# Reshaping a minibinder's interface with a DUF2442 protein

The target was a DUF2442 domain-containing protein from Bacteroidota.

Target sequence: MLKHLKQNGMSTSGNRYDAIEQLIFEQNIRIEAIDFHKEQDVMIVLLNTKAVLRFAISTFKALSQASTQALQQYELIADGTGVHWPLLDEDLSLKGFLQEELKRNIAA

Starting minibinder: SNKKEEEIKKQVEETEKFIKKFFKELANLLKNGEPTKKEANKQITAIEILLPIPFPEVALEVKEIFKEEKGKFLASQ

Modelled complex:
Amino acid sequence: MLKHLKQNGMSTSGNRYDAIEQLIFEQNIRIEAIDFHKEQDVMIVLLNTKAVLRFAISTFKALSQASTQALQQYELIADGTGVHWPLLDEDLSLKGFLQEELKRNIAA
Amino acid sequence: SNKKEEEIKKQVEETEKFIKKFFKELANLLKNGEPTKKEANKQITAIEILLPIPFPEVALEVKEIFKEEKGKFLASQ
Repeated sequence: MLKHLKQNGMSTSGNRYDAIEQLIFEQNIRIEAIDFHKEQDVMIVLLNTKAVLRFAISTFKALSQASTQALQQYELIADGTGVHWPLLDEDLSLKGFLQEELKRNIAA
Repeated sequence: SNKKEEEIKKQVEETEKFIKKFFKELANLLKNGEPTKKEANKQITAIEILLPIPFPEVALEVKEIFKEEKGKFLASQ
């Protein structure tokens, strides 16, 4: 049994036909910055590809009760494919943002 | 201006390579019984919707290329 095949499957999805993971990896898509407008319930995610994703902060339960100050203090992790909020001890992923964007486009 | 046009052309070429590789790999996996046809269709739909989003400057070209390659893939199945 090849250990490298198991390591490639050690991520939460664990398979190589996960199209969103393949898209992120093969196209080198990364988060560059995140901006918050708490009063308007708006979160803006800027990608290295010049795309801008918009979400309601309330979509993400982990963020919904956080202060503006806590939200603004984030760290990009995993080479820009993840985000960590030290004051909340919460993480979100680029895959998660894209999955949320996919849901909205399917529901439309 | 000429530099911008070159960047756009390169992005279209890179995205076209991804699309062709995606369908080639998917065809090979289906031949080997992984994934199921239902799972493959879910992945095709996901990429069709998501692929233009990171690349707004080439979104129309990407959509056209994907539609063409999707058509070739479905005809071959």

All structures and binding effects described here were predicted and assessed by computer, and none was measured.

## Around target Q27 and the end of binder helix 2

The first variant carried T15->R in binder helix 1, and its predicted affinity fell below that of the starting design, which served as the baseline. Threonine and arginine both only grazed target Q27, but the binder shifted on the target. Binder P54 lost its contact with target I29 and its backbone hydrogen bond to target T49, while binder P52 moved against those residues. The cost may have come from this rearrangement, and T15 was kept.

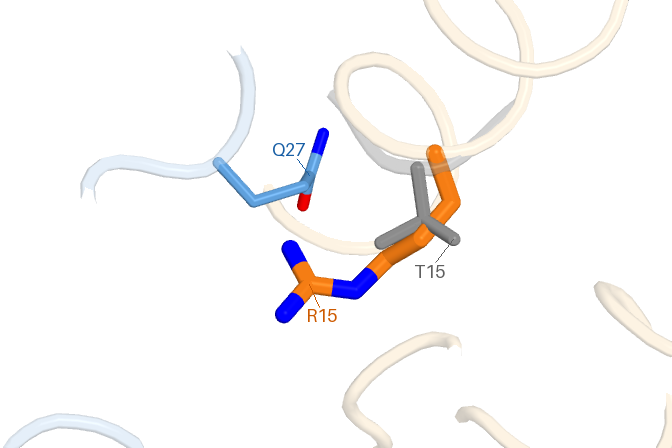
T15->R beside target Q27, with the old side chain in gray, the new one in orange and the target in blue. Only one of the repeated predictions is pictured each time, with dashes for its possible hydrogen bonds; the text counts only contacts that most of the models share.

When I53->W was introduced into helix 2 of the baseline, predicted binding was greatly weakened. The isoleucine had rested against target E101, whereas the tryptophan lay against target L47, A51, L53 and L98. A large ring among hydrophobic residues looks attractive, so the contacts alone did not explain the loss, although the ring may have been too bulky to fit comfortably.

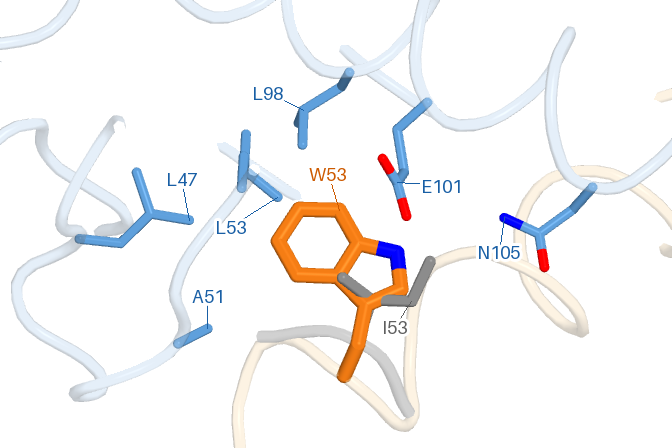
I53->W with target L47, A51, L53, L98, E101 and N105.

A variant combining Q11->Y in helix 1 with F55->Q in the loop after helix 2 was compared with the baseline, and its modelled binding was judged worse. Position 11 remained at the fringe of target Q27. Binder F55 had lain against target Q27 and T49, but glutamine kept only a faint contact with T49. Losing the ring's broad surface was a plausible cause, though neither mutation was tried alone.

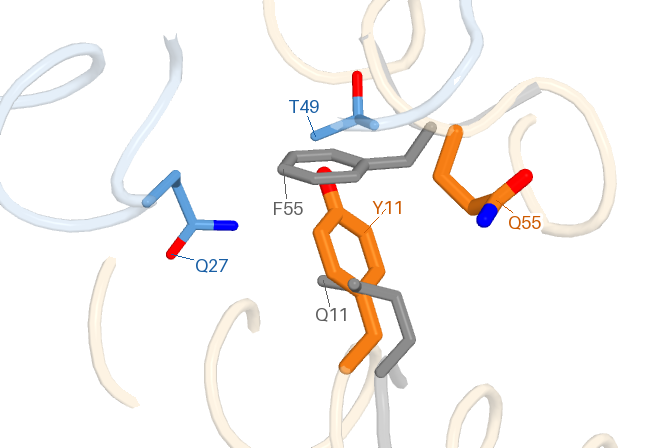
F55->Q and Q11->Y with target Q27 and T49.

## The target surface from Y17 to Q27

With K21->N in helix 1, predicted binding held about steady. The lysine had leaned on target E26 and formed a salt bridge with it, and the asparagine made a hydrogen bond to the same residue. A neutral polar partner therefore seemed about as useful here as a charged one. With no clear gain, the baseline kept K21.

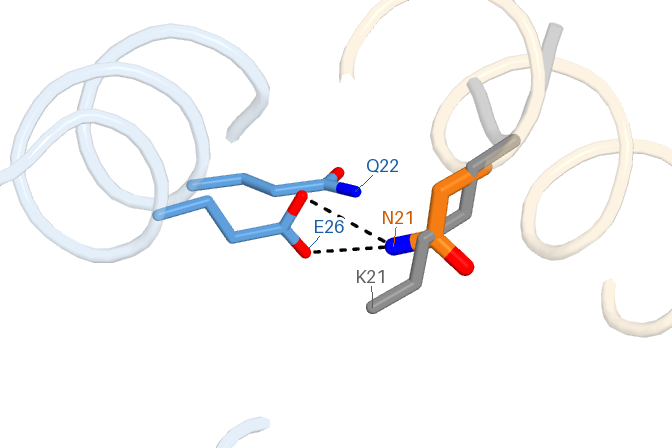
K21->N with target Q22 and E26.

Predicted affinity for the P35->M variant went up. In the loop between binder helices 1 and 2, proline had made no consistent contact with the target. Methionine reached target Y17, and binder E25 also settled against that tyrosine. A long, flexible, nonpolar side chain can mould itself to an aromatic ring, which probably accounted for the gain. This variant became the baseline.

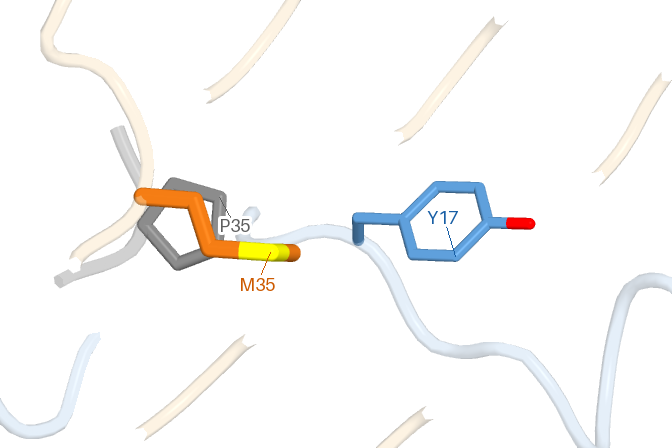
P35->M beside target Y17.

When F18->V in helix 1 and M35->L in the loop were introduced into the new baseline, modelled binding was much weaker. Binder F18 had stretched across Q22, L23 and E26 on a target helix, while valine met only target Q27. Leucine at position 35 scarcely reached target Y17, and binder E25 no longer rested on that ring. Both mutations gave up contact, so their shares of the loss could not be separated.

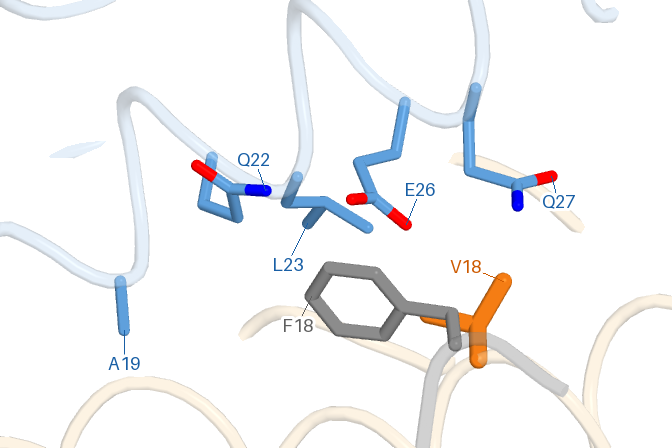
F18->V with target A19, Q22, L23, E26 and Q27.

The single mutation F18->G was assessed against the same baseline, and its predicted binding was judged far worse. With no side chain, position 18 lost target Q22, L23 and E26 and merely brushed Q27. This variant showed that replacing F18 could be enough for a large loss. The ring probably mattered because it covered target L23 and the nonpolar stems of the neighbouring side chains, and glycine may also have made the binder helix less stable.

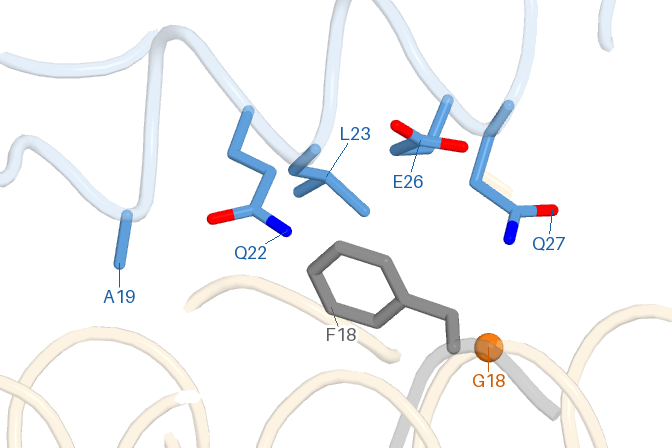
F18->G with target A19, Q22, L23, E26 and Q27.

Introducing E14->K into helix 1 gave essentially steady binding in the prediction. The backbone hydrogen bond between this position and target Q27 survived, and lysine added some contact with the same residue. A bond involving the backbone can outlast a change of side chain, which may be why even a charge reversal mattered so little. The mutation was not carried forward.

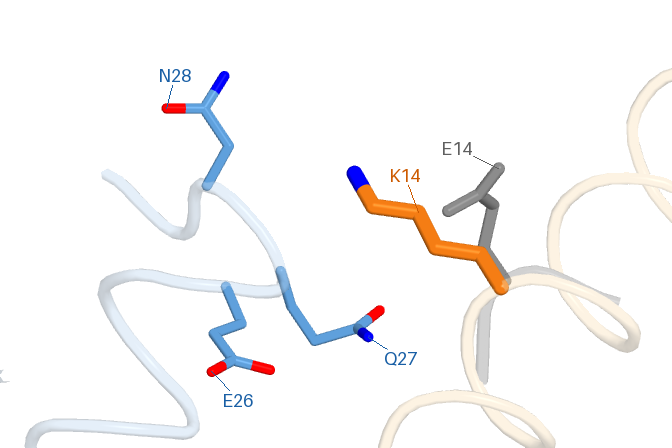
E14->K with target E26, Q27 and N28.

Predicted affinity for the variant pairing T15->I with E25->D, both in helix 1, stayed about the same. Position 15 still only skimmed target Q27. Binder E25 had rested on target Y17 and hydrogen-bonded to it, but had also sat near the like charge of target E26. The shorter aspartate gave up most of the Y17 contact along with that unfavourable pairing, so the effects may have cancelled. Neither mutation was kept.

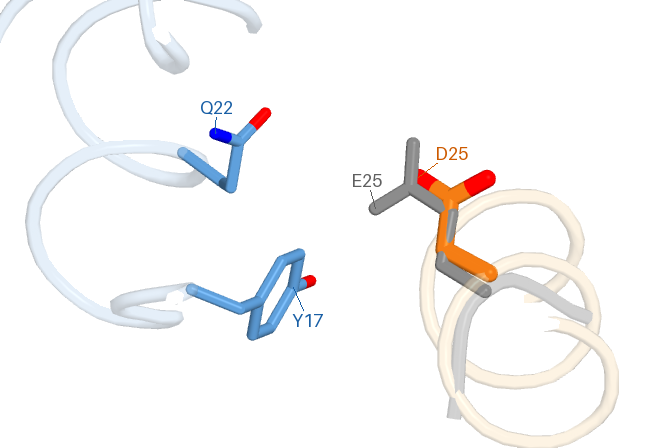
E25->D with target Y17 and Q22.

When F22->S and E25->D were placed together in helix 1 of the baseline, predicted binding dropped sharply. Binder F22 had nestled against target Y17 and A19, but the variant could not be positioned reliably on the target, leaving its contacts unknown. Because E25->D had been tolerated in the previous pairing, suspicion fell on the exchange of a large aromatic ring for a small polar serine.

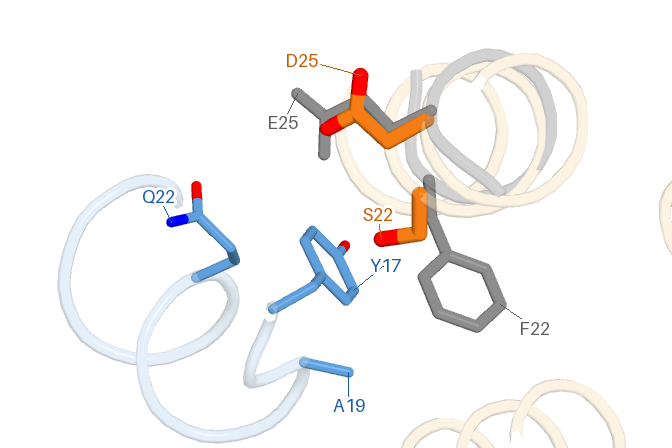
F22->S and E25->D laid onto the baseline's pose, with target Y17, A19 and Q22.

## Where both binder helices meet the target

The L50->F variant, altered in helix 2, was weighed against the baseline, and its computed binding was judged far worse. Leucine had fitted among target I20, L98, E101 and L102. Phenylalanine kept most of these neighbours and reached target L23, but elsewhere binder L26 and M35 came away from target Y17. The larger, stiffer side chain may have changed how the binder sat, spoiling contacts well beyond its own site.

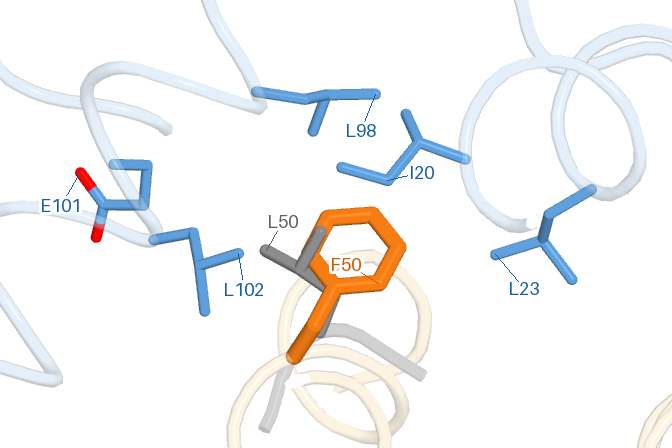
L50->F with target I20, L23, L98, E101 and L102.

Combining F18->N with P54->Q, at the end of helix 2, produced much looser predicted binding. Asparagine made only glancing contact with target E26 and Q27, and the packing against target L23 was gone. Glutamine at position 54 stayed against target I29 and T49 and still offered a hydrogen bond to T49. Given the earlier variants, losing F18 was the likelier cause, although the glutamine could have contributed.

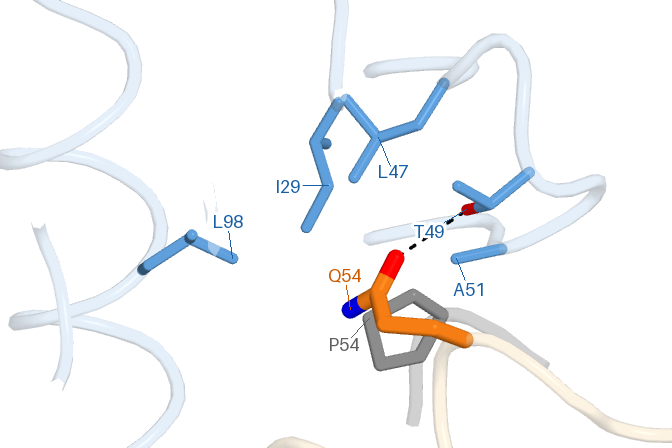
P54->Q with target I29, L47, T49, A51 and L98.

Predicted affinity for the variant carrying F18->W in helix 1 and Q43->F in helix 2 went down steeply. In the baseline, binder Q43 had touched target Y17 and A19 and hydrogen-bonded to the backbone of A19. No trustworthy arrangement of the new complex emerged. Enlarging both side chains may have crowded this stretch of the target, but neither mutation could be blamed individually.

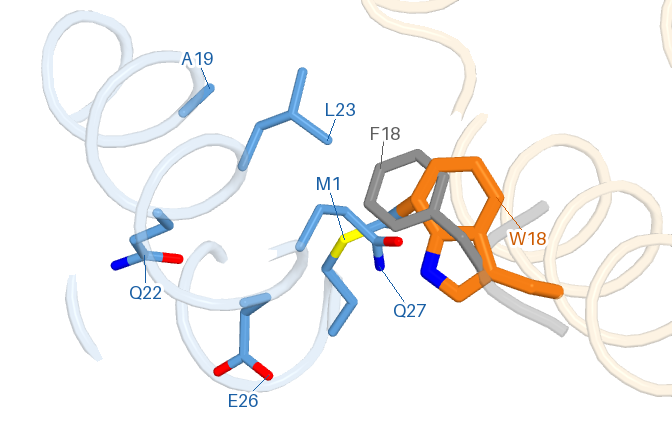
F18->W with target M1, A19, Q22, L23, E26 and Q27.

When F22->I alone was introduced into the baseline, modelled binding was severely weakened. As with serine at this position, the binder's placement became too uncertain for contacts to be read. Isoleucine is strongly hydrophobic, so that property alone was apparently insufficient. The site beside target Y17 and A19 seemed to need the reach or flat shape of phenylalanine.

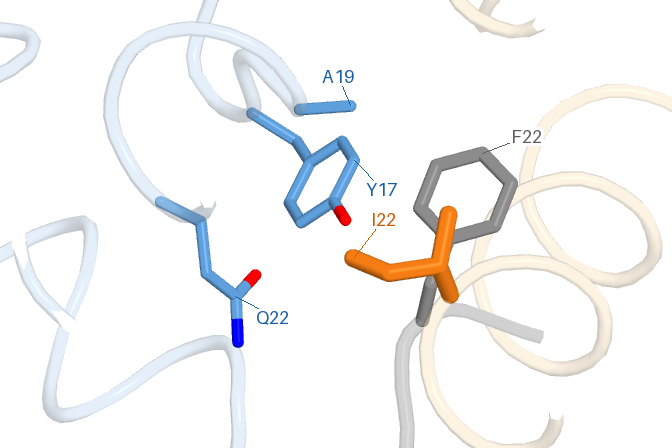
F22->I with target Y17, A19 and Q22.

The variant with F18->Y and F22->V was set against the baseline, and its predicted binding was judged far worse. It too lacked a dependable placement. Tyrosine preserved a ring at position 18, while valine removed the one that had faced target Y17 and A19. The result matched the other replacements of binder F22 and left open whether Y18 would be tolerated alone.

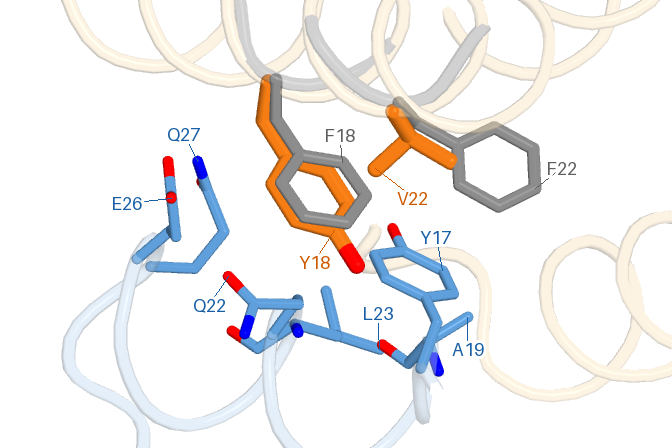
F18->Y and F22->V laid onto the baseline's pose, with target Y17, A19, Q22, L23, E26 and Q27.

Introducing Q43->A and P54->L, both in helix 2, gave tighter predicted binding. Alanine gave up the contact with target Y17 and the hydrogen bond to the backbone of target A19, which it now only grazed. Leucine preserved the backbone hydrogen bond to target T49 and the contact with I29, and extended to target L23 and L98. Filling that hydrophobic patch plausibly outweighed what the glutamine had supplied, though neither mutation was tested separately. Both were carried forward.

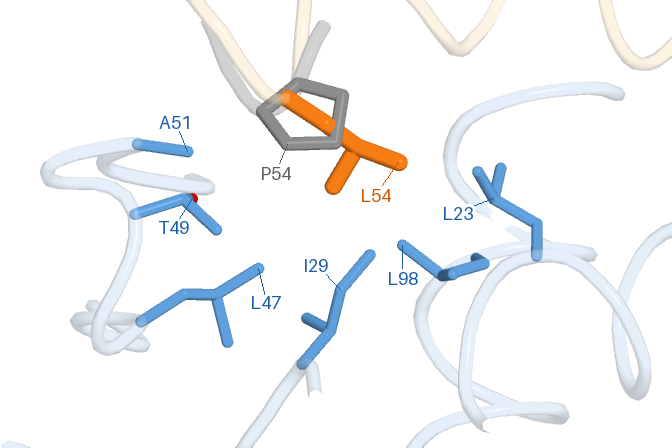
P54->L with target L23, I29, L47, T49, A51 and L98.

## The interface as a whole

The best design overall carried P35->M, Q43->A and P54->L. Its predicted binding was far better than that of the starting design, and its interface was modelled with confidence.

Final minibinder: SNKKEEEIKKQVEETEKFIKKFFKELANLLKNGEMTKKEANKAITAIEILLPILFPEVALEVKEIFKEEKGKFLASQ

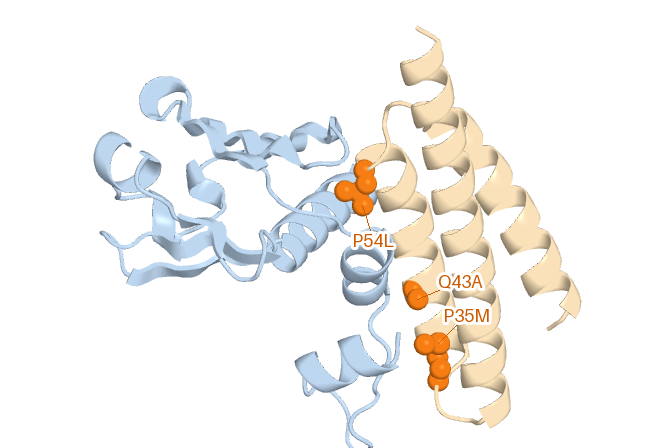
The final complex, with the target in pale blue, the binder in pale orange and the side chains that differ from the start as orange spheres.

The predictions favored a binder that covered the target's nonpolar surface with side chains of well-matched size. In binder helix 1, that meant phenylalanine at position 18, over target L23, and at position 22, against target Y17. Methionine at binder position 35 added to the cover of Y17. In helix 2, the favored set was leucine at 50 against target I20 and L98, isoleucine at 53 beside target E101, and leucine at 54 reaching target L23, I29 and L98, the last accompanied by alanine at 43.

Charge at binder positions 14 and 21 appeared to matter little. The predictions argued against giving up F18 or F22, against tryptophan at 53 or phenylalanine at 50, against arginine at 15 and, less certainly, against losing the ring of F55. They favored keeping the snug core intact and extending flexible, nonpolar side chains toward the hydrophobic target surface still within reach.